The starting design was an antibody Fv whose heavy-chain loops lay across the strands of a YlxP-like protein from Lentisphaerota and reached onto a neighbouring helix. All structures and binding effects described here were predicted by computation, and none was measured.

Target sequence: MIVGILTLELDIPQAYSLKDKRMVLNRVRDRLRQKFNVAVAEVGENDVWNAATVGVVTVSNEQRHANRMLSTVVAYVETLRDCTVADVAMEFL

Starting design: VH: QVQLQESGPGLVKPSETLSVTCTVSGGGELDPFTNWGWIRQPPGKGLEWIGSIYYRGKTNYNPSLKSRVTISVDTSKNQFSLKLSSVTAADTAVYYCARLKRVGVSPRTGKFSRILEHWGQGTLVTVSS VL: DIQMTQSPSTLSASVGDSVTITCRASQSISSALAWYQQKPGKAPKLLIYKASTLQSGVPSRFSGSGSGTEFTLTISSLQPDDFATYYCQQYSSTPWTFGQGTKLEIK

Modelled complex:
């Protein structure tokens, strides 16, 4: 069993409050859950309105399959207009 | 299980370009989401961070070397490379490649924090006439 | 640039001793500090990150503490394998910088 862990650093340039940030993150989370078989949550703590860290987790029987799935998640998030993918980290357990 | 192995020229003449290649094996596939760095150590001296390569090929170089340094990735060969131009005797060092690991998020900036988790064995490059 | 200063430069000790190495940053790095062990002819090995978190596989006789500008590495009950050079490194801001090293020698 392989656990794939994707961590996304998102910039949210049009957020002017923590409420704006949460609205964007809720949309991202909901769209990811809808389109992919993944668990999604904001991770880490910071007080900035225009940045967030999002965790995405999946399970697979092969690392290559988990990698392709999570790479597709990154590509999908890059199509979203209300945030920008500033950085990515991927690991497998 | 990730293995990093440096390959370099051994000897480089002054004013030429030093080139070192790191080959990755053991399940550490080169992809746009894995991050890599270069560090050097002159014989008998301390460690100096040269630079790192990140998502989408974004690089960050030590300002002391920035005008002379290029880091690049060749995913088809599972390799990443360091080029250092216009070398002098001061560039004689053991050159290490390393894999970066994300270890957190800065509470001040919201940006990833990374460390040099796994190092290659190093390769000595001597700059001499 | 953030300068990292280690003390002492050289430390002599016997097997079974406990030793402490100090690392000082020229400005606050919060807890963004790593410790490395390097033996002659070998690459550095990560021991500790985030000032006090042990890397997987590192013996519990190694410990780290500190935040801000002052940090310590403590090695309790020294073993023969622990005689090496130790470096601290800040990763709070680029350029990442290392201390000059502390050589731990057998008495």
């Amino acid at each position: 069993m392989i656990v794939g862990i994707l961590t996304l650093e998102l910039d949210i340039p049009q957020a002017y409050s923590l409420k704006d940030k949460r609205m964007v993150l809720n949309r991202v989370r909901d769209r990811l859950r809808q389109k992919f078989n993944v668990a999604v949550a904001e991770v880490g703590e910071n007080d900035v309105w225009n940045a967030a860290t999002v965790g995405v987790v999946t399970v697979s029987n092969e690392q290559r399959h988990a990698n392709r799935m999570l790479s597709t998640v990154v590509a999908y998030v890059e199509t979203l207009r209300d945030c920008t993918v500033a950085d990515v980290a991927m690991e497998f357990l | 299980q990730v293995q990093l192995q440096e390959s370099g020229p051994g000897l480089v003449k002054p004013s030429e370009t030093l080139s070192v290649t790191c080959t990755v094996s053991g399940g550490g596939e080169l992809d746009p989401f894995t991050n890599w760095g270069w560090i050097r150590q002159p014989p008998g001296k301390g460690l100096e961070w040269i630079g790192s390569i990140y998502y989408r090929g974004k690089t960050n170089y030590n300002p002391s070397l920035k005008s002379r340094v290029t880091i690049s990735v060749d995913t088809s060969k599972n390799q990443f490379s360091l080029k250092l131009s216009s070398v002098t005797a001061a560039d004689t060092a053991v050159y290490y490649c390393a894999r970066l690991k994300r270890v957190g998020v800065s509470p001040r900036t919201g940006k990833f924090s990374r460390i040099l988790e796994h190092w290659g064995q190093g390769t000595l490059v001597t700059v001499s006439s | 640039d953030i300068q990292m200063t280690q003390s002492p430069s050289t430390l002599s000790a016997s097997v079974g001793d406990s030793v402490t190495i100090t690392c000082r940053a020229s400005q606050s790095i919060s807890s963004a500090l790593a410790w490395y062990q390097q033996k002659p002819g070998k690459a550095p090995k990560l021991l500790i990150y985030k000032a006090s978190t042990l890397q997987s596989g590192v013996p519990s006789r190694f410990s780290g503490s500190g935040s801000g500008t002052e940090f310590t590495l403590t090695i309790s009950s020294l073993q023969p394998d622990d005689f090496a050079t130790y470096y601290c490194q800040q990763y709070s801001s680029t350029p990442w910088t290392f201390g000059q090293g502390t050589k731990l020698e057998i008495k």

Residues were numbered sequentially along each chain, not by an antibody scheme. The interface centred on the target strand from Val85 to Glu91. Heavy-chain Phe33 and Tyr55 sat between this strand and the helix, while heavy-chain Phe112 and Arg114 approached it from CDR-H3.

## Round 1

Heavy-chain Tyr55His/Phe112Lys replaced a tyrosine hydrogen-bonded to target Glu78 and a phenylalanine covering target Thr7 to Glu9 and Asp87 to Ala89. The predicted effect on affinity was strongly detrimental, and the starting design remained the current lead. No reliable pose emerged to show which substitution was responsible.

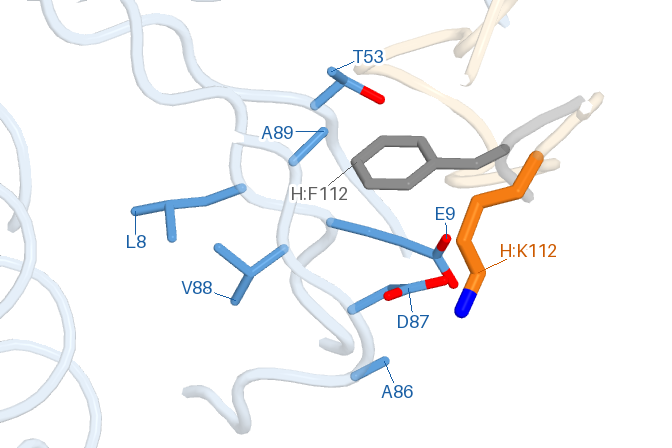
Heavy-chain Phe112Lys overlaid on the earlier pose, with the old side chain gray, the new one orange and target residues, including Glu9 and Asp87, blue. Dashes in these pictures mark polar contacts in a single prediction; some don't hold up in repeat predictions, and the text doesn't count them.

## Round 2

Heavy-chain Asn35Tyr/Arg102Asp changed an asparagine that grazed target Val88 and an arginine resting on target Thr7 and Ala89. The computed effect on binding was positive, and the variant became the current lead. The tyrosine hydrogen-bonded to the target Val88 backbone, while the aspartate kept the Ala89 contact. Tyrosine's longer reach may have helped, although neither substitution was tested alone.

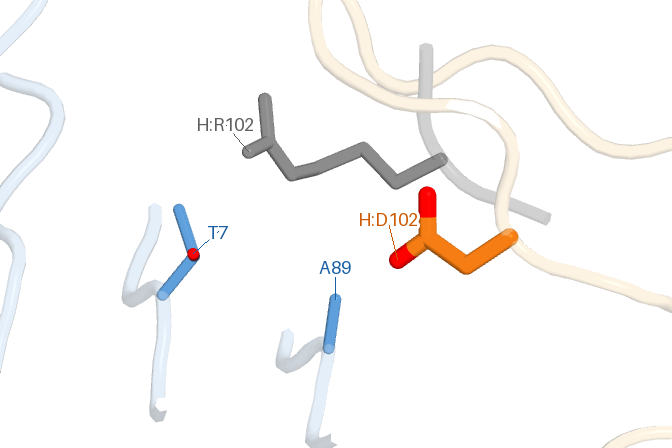
Heavy-chain Arg102Asp beside target Thr7 and Ala89.

## Round 3

Heavy-chain Asp31Tyr/Phe112Lys altered a marginal contact with target Asn67 and the ring spanning target Glu9 and Asp87. The predicted outcome was a large loss of affinity, without a dependable pose. Lysine at heavy-chain 112, shared with round 1, seemed a likely liability despite those nearby acids.

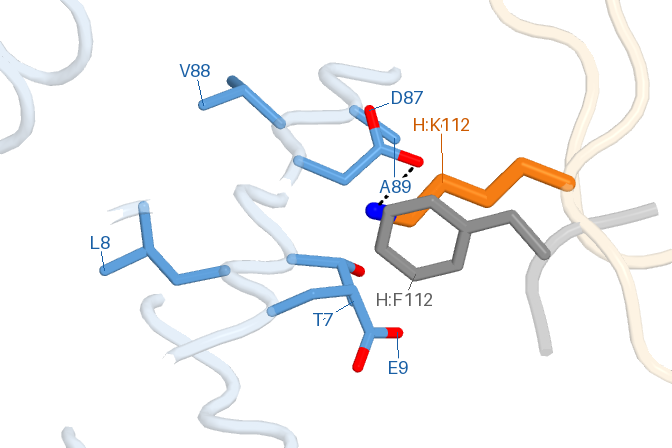
Heavy-chain Phe112Lys near target Thr7, Glu9 and Asp87.

## Round 4

Heavy-chain Glu29Asp/Asp31Leu/Phe33Leu/Asp102Arg affected, respectively, a salt bridge to target Arg64 and contacts with target Asn67, the patch around Val74 and Met90, and Ala89. The modelled complex seemed far more loosely bound. Its geometry was too uncertain to single out a cause.

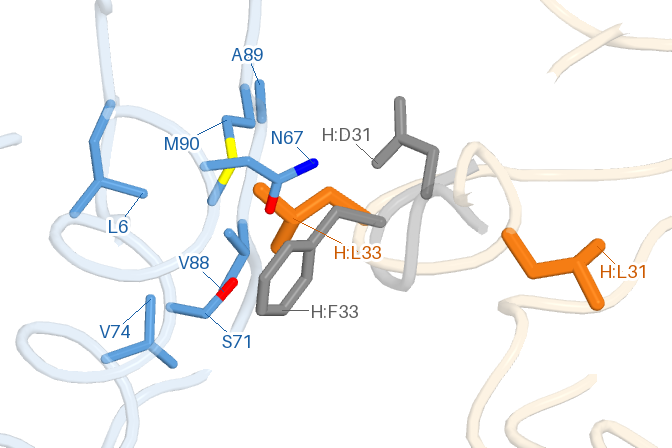
Heavy-chain Phe33Leu/Asp31Leu overlaid on the earlier pose near target Asn67, Val74 and Met90.

## Round 5

Heavy-chain Tyr55Leu/Lys58Ile/Phe112Val/Arg114Leu put aliphatic side chains in place of a packing ring and the polar partners of target Glu78, Ala86, Asp87 and Val88. The expected effect on affinity was severely detrimental, and the antibody could not be placed with confidence. Lost polar bonds were a plausible cause, since hydrocarbon side chains cannot form them.

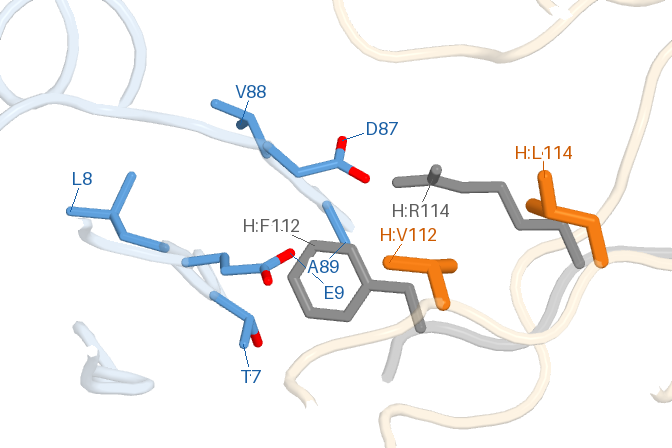
Heavy-chain Phe112Val/Arg114Leu overlaid on the earlier pose near target Glu9, Asp87 and Val88.

## Round 6

Heavy-chain Phe33Leu/Arg56Gln exchanged a ring lying against target Ser71, Val74, Val88 and Met90, and an arginine paired with target Glu78. The predicted effect on binding was positive, making this the current lead. The leucine retained only Val88, and the glutamine merely brushed target Glu78 and Val85. These thinner contacts did not explain the gain, though a new hydrogen bond from the heavy-chain Gly104 backbone to target Glu91 may have contributed.

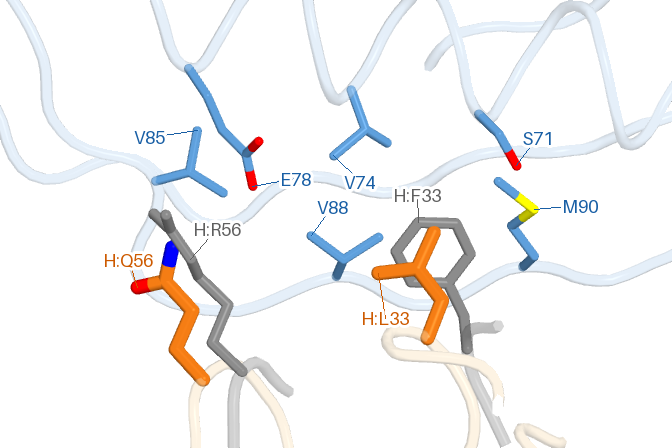
Heavy-chain Phe33Leu/Arg56Gln beside target Val74, Glu78 and Val88.

## Round 7

Heavy-chain Arg108Ile/Arg114Tyr replaced one arginine lying against target Glu45 and another bonded to target Asp87 and the Val88 backbone. A large loss of affinity was predicted, with no trustworthy pose. Tyrosine could not have preserved the salt bridge to Asp87, which may have mattered.

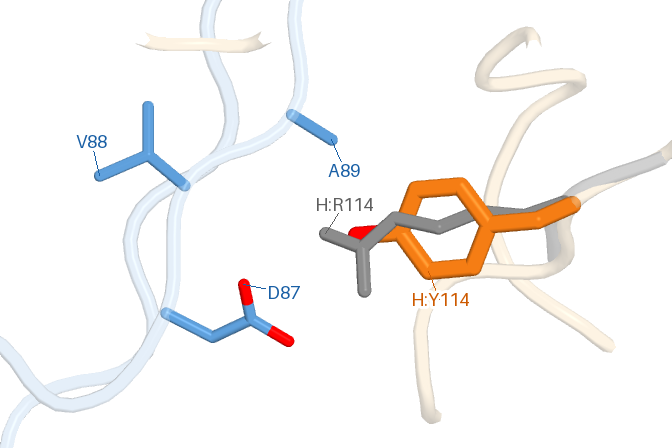
Heavy-chain Arg114Tyr overlaid on the earlier pose near target Asp87, Val88 and Ala89.

## Round 8

Heavy-chain Leu33Tyr/Asp102Arg changed the leucine on target Val88 and an aspartate that touched target Ala89 and now hydrogen-bonded to the Met90 backbone. The modelled complex seemed much more loosely bound. The tyrosine added contacts with target Val74 and Met90, and the arginine with target Thr7, but hydrogen bonds to target Met90, Glu91 and Glu45 disappeared. Extra packing and a salt bridge from heavy-chain Lys111 to target Glu9 apparently failed to compensate.

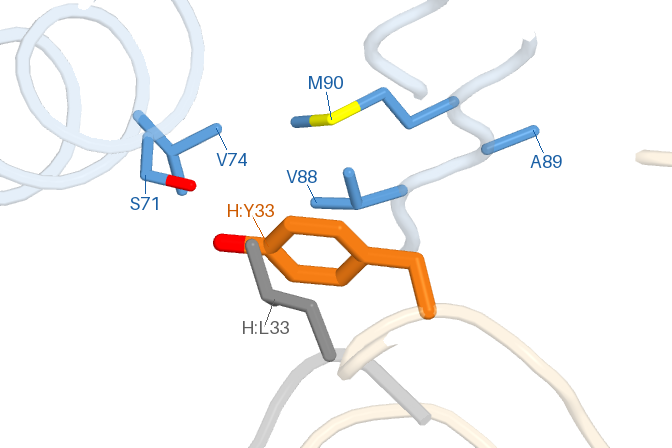
Heavy-chain Leu33Tyr among target Val74, Val88 and Met90.

## Round 9

Heavy-chain Leu33Arg/Tyr55Glu introduced charges at positions touching target Val88, the second also bonded to target Glu78. The computed effect on affinity was strongly detrimental. No credible pose resulted, but burying charge and placing an acid near Glu78 were both likely penalties.

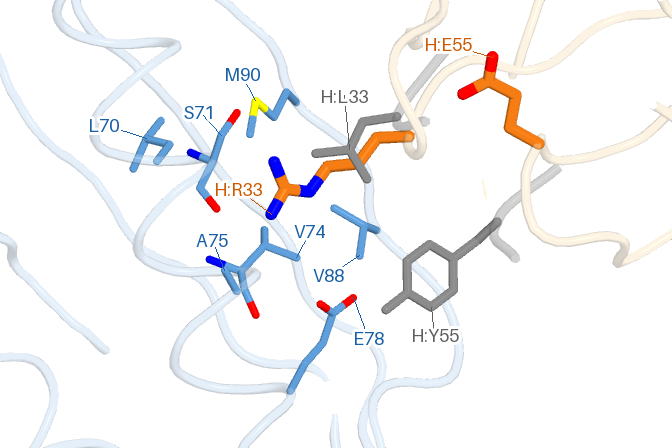
Heavy-chain Leu33Arg/Tyr55Glu overlaid on the earlier pose near target Val74, Glu78 and Val88.

## Round 10

Heavy-chain Asp102Arg/Arg114Tyr replaced the side chains bonded to target Asp87 and the backbone of target Val88 and Met90. The predicted effect on binding was sharply negative, and the pose was unresolved. Both substitutions had appeared in earlier losses, consistent with a need for polar anchors along this strand.

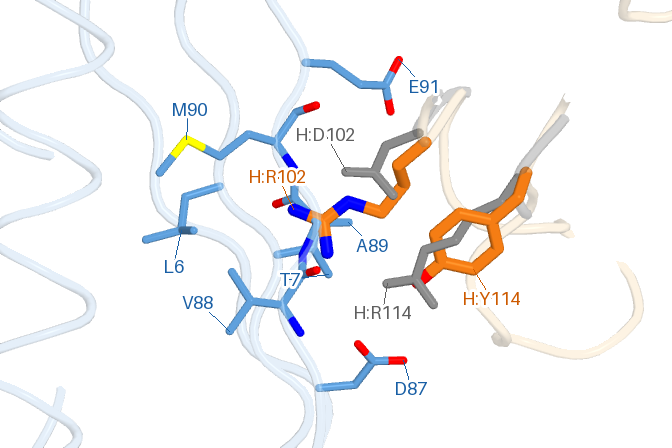
Heavy-chain Asp102Arg/Arg114Tyr overlaid on the earlier pose near target Asp87, Val88 and Met90.

## Round 11

Heavy-chain Leu33Ser/Tyr55Met/Asp102Tyr altered contacts with target Glu78 and the central strand, while light-chain Lys50Tyr replaced a residue skimming target Glu91. The predicted outcome was a steep loss of affinity. The pose shifted, leaving the serine against target Val88 and Met90 and heavy-chain Tyr102 against target Ala89 and Glu91. The other new residues found no stable partner. Hydrogen bonds lost at target Glu78, Val88, Met90 and Glu91 probably contributed.

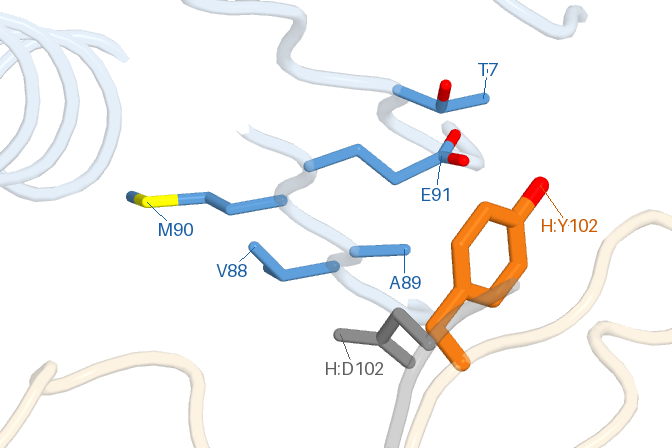
Heavy-chain Asp102Tyr beside target Ala89, Met90 and Glu91.

## Round 12

Heavy-chain Phe112Leu/Arg114Leu changed the ring over target Thr7 and Glu9 and the arginine paired with target Asp87. In the prediction, the complex seemed far more loosely bound and had no well-defined pose. As in round 5, hydrophobic bulk appeared a poor replacement beside these acidic residues.

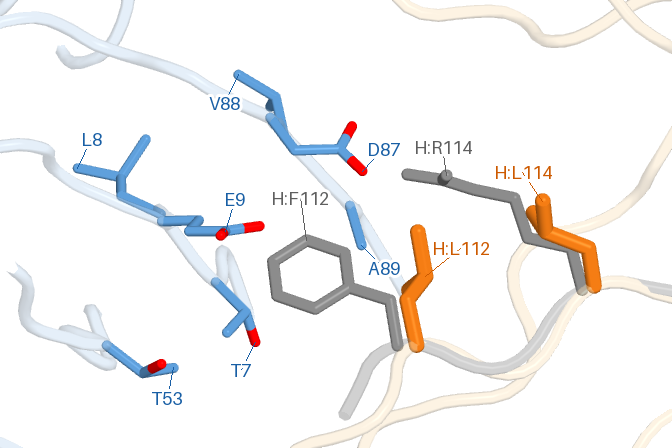
Heavy-chain Phe112Leu/Arg114Leu overlaid on the earlier pose near target Thr7, Glu9 and Asp87.

## Round 13

Heavy-chain Leu33Phe/Tyr54Phe/Ser106Asp/Phe112Asn replaced a leucine on target Val88, a tyrosine on target Asp87, a serine without lasting contacts, and the ring spanning the strands. The expected effect on affinity was beneficial, and this became the current lead.

The restored heavy-chain Phe33 regained target Ser71, Val74 and Met90. Heavy-chain Asn112 stayed against target Thr7 and Ala89 and hydrogen-bonded to target Glu9 and Asp87, while the heavy-chain Gly110 backbone bonded to target Thr53. Heavy-chain Phe54 and Asp106 made no persistent contact. Fuller packing and an amide suited to carboxylates plausibly explained the gain, although their contributions were not separated.

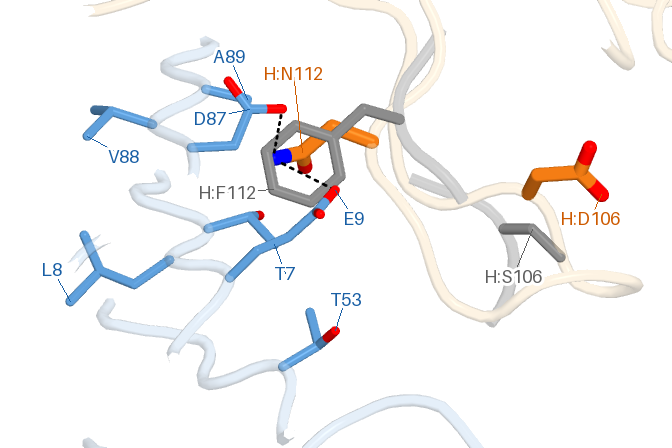
Heavy-chain Phe112Asn/Ser106Asp with target Glu9, Thr53 and Asp87.

## Round 14

Heavy-chain Phe33Ser/Tyr55Leu removed the rings contacting target Val74, Glu78 and Val88 between helix and strand. The computed effect on binding was strongly negative. Without a reliable pose, reduced packing and loss of the Glu78 hydrogen bond remained inferred causes.

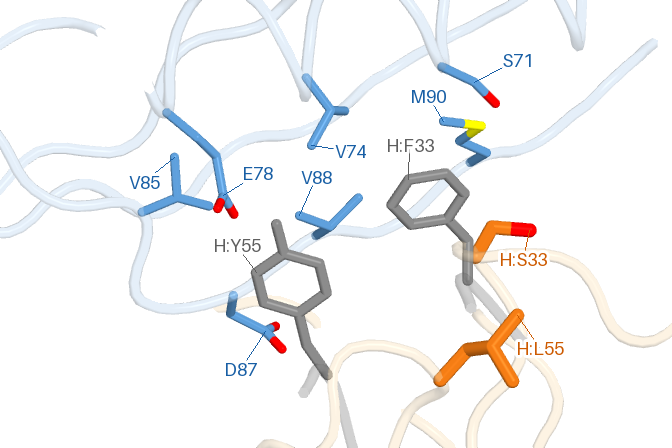
Heavy-chain Phe33Ser/Tyr55Leu near target Val74, Glu78 and Val88.

## Round 15

Heavy-chain Asp31Pro/Tyr55His/Asn112Gln/Arg114Leu changed an unengaged aspartate along with the partners of target Glu78, Glu9 and Asp87. A large loss of affinity was predicted, and no convincing pose formed. Disturbing several polar anchors together may have been responsible, so glutamine could not be judged separately.

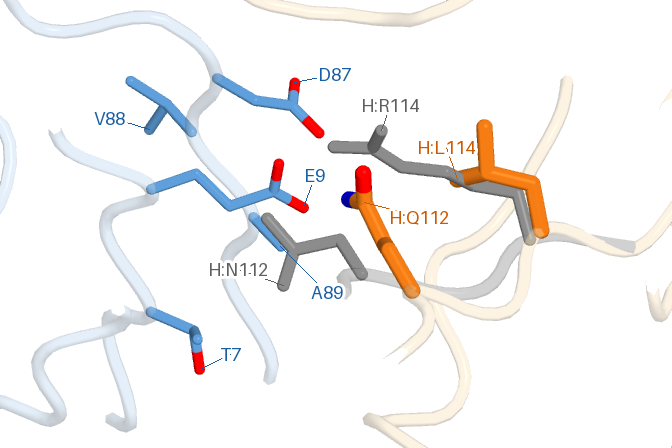
Heavy-chain Asn112Gln/Arg114Leu overlaid on the earlier pose near target Glu9 and Asp87.

## Round 16

Heavy-chain Phe33Leu/Val103Ile/Asp106Ser/Asn112Phe altered the ring on target Val74 and Met90, a valine grazing target Glu91, an unengaged aspartate, and the amide bonded to target Glu9 and Asp87. The modelled complex seemed far more loosely bound, its pose uncertain. Only heavy-chain Phe54 and Ile103 distinguished it from the round 6 design, suggesting that one or both were poorly tolerated in that background.

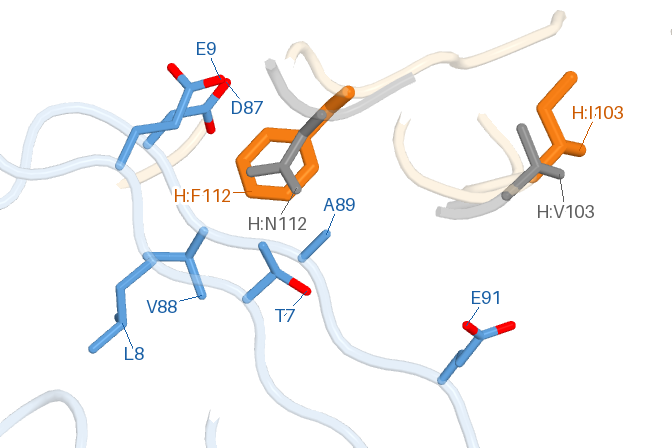
Heavy-chain Asn112Phe/Val103Ile near target Glu9, Asp87 and Glu91.

## Round 17

Heavy-chain Tyr35Asn/Asp102Arg/Pro107Ala/Asn112Pro replaced hydrogen-bond partners of target Val88, Met90, Glu9 and Asp87, plus a proline with no regular contact. The predicted effect on affinity was severely detrimental, with no dependable pose. Undoing round 2 and constraining CDR-H3 with a newly placed proline could each have contributed.

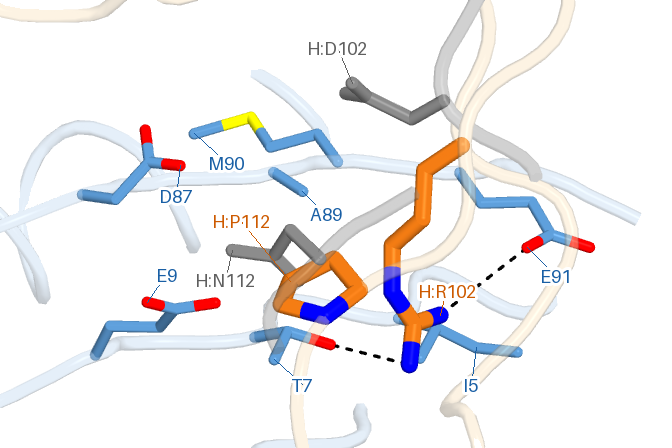
Heavy-chain Asn112Pro/Asp102Arg near target Glu9, Asp87 and Met90.

## Round 18

Heavy-chain Gly110Tyr/Arg114Lys changed the glycine bonded to target Thr53 and the arginine bridging target Asp87 and the Val88 backbone. The computed effect on binding was strongly negative, and the pose remained undetermined. Lysine kept the charge but may have lacked arginine's hydrogen-bonding geometry, or tyrosine may have crowded the loop.

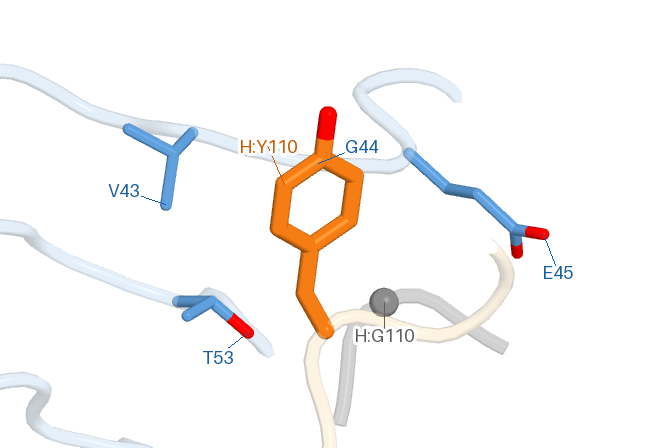
Heavy-chain Gly110Tyr near target Val43, Glu45 and Thr53.

## The resulting design

The best design came from round 13 and was predicted to bind far better than the start, with a confidently modelled interface. It carried heavy-chain Asn35Tyr/Tyr54Phe/Arg56Gln/Arg102Asp/Ser106Asp/Phe112Asn and an unchanged light chain.

Final design: VH: QVQLQESGPGLVKPSETLSVTCTVSGGGELDPFTYWGWIRQPPGKGLEWIGSIFYQGKTNYNPSLKSRVTISVDTSKNQFSLKLSSVTAADTAVYYCARLKDVGVDPRTGKNSRILEHWGQGTLVTVSS VL: DIQMTQSPSTLSASVGDSVTITCRASQSISSALAWYQQKPGKAPKLLIYKASTLQSGVPSRFSGSGSGTEFTLTISSLQPDDFATYYCQQYSSTPWTFGQGTKLEIK

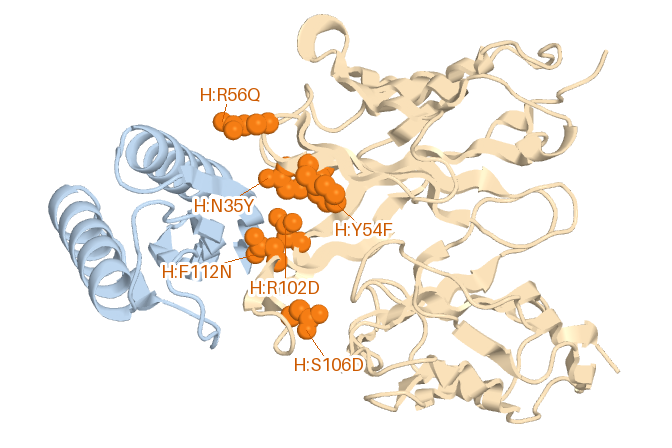
The final complex, with the target pale blue, the antibody pale orange and side chains differing from the start shown as orange spheres.

The predictions favoured a binder that hydrogen-bonded along the target's exposed strand backbone, with heavy-chain Lys58 at target Ala86, heavy-chain Tyr35 and Arg114 at target Val88, and heavy-chain Asp102 at target Met90. They also favoured hydrogen-bond donors facing the surrounding acids: heavy-chain Tyr55 and Gln56 at target Glu78, heavy-chain Asn112 at target Glu9 and Asp87, and heavy-chain Arg114 in a salt bridge with that same Asp87. The patch formed by target Val74, Val88 and Met90 suited a nonpolar residue at heavy-chain 33, phenylalanine in the best design and leucine in an earlier lead.

In the heavy chain, the predictions argued against replacing Tyr55 or Arg114, returning arginine to 102, placing polar or charged side chains at 33, or putting lysine at 112. Because substitutions always came in groups, these preferences rested on recurring patterns rather than isolated effects.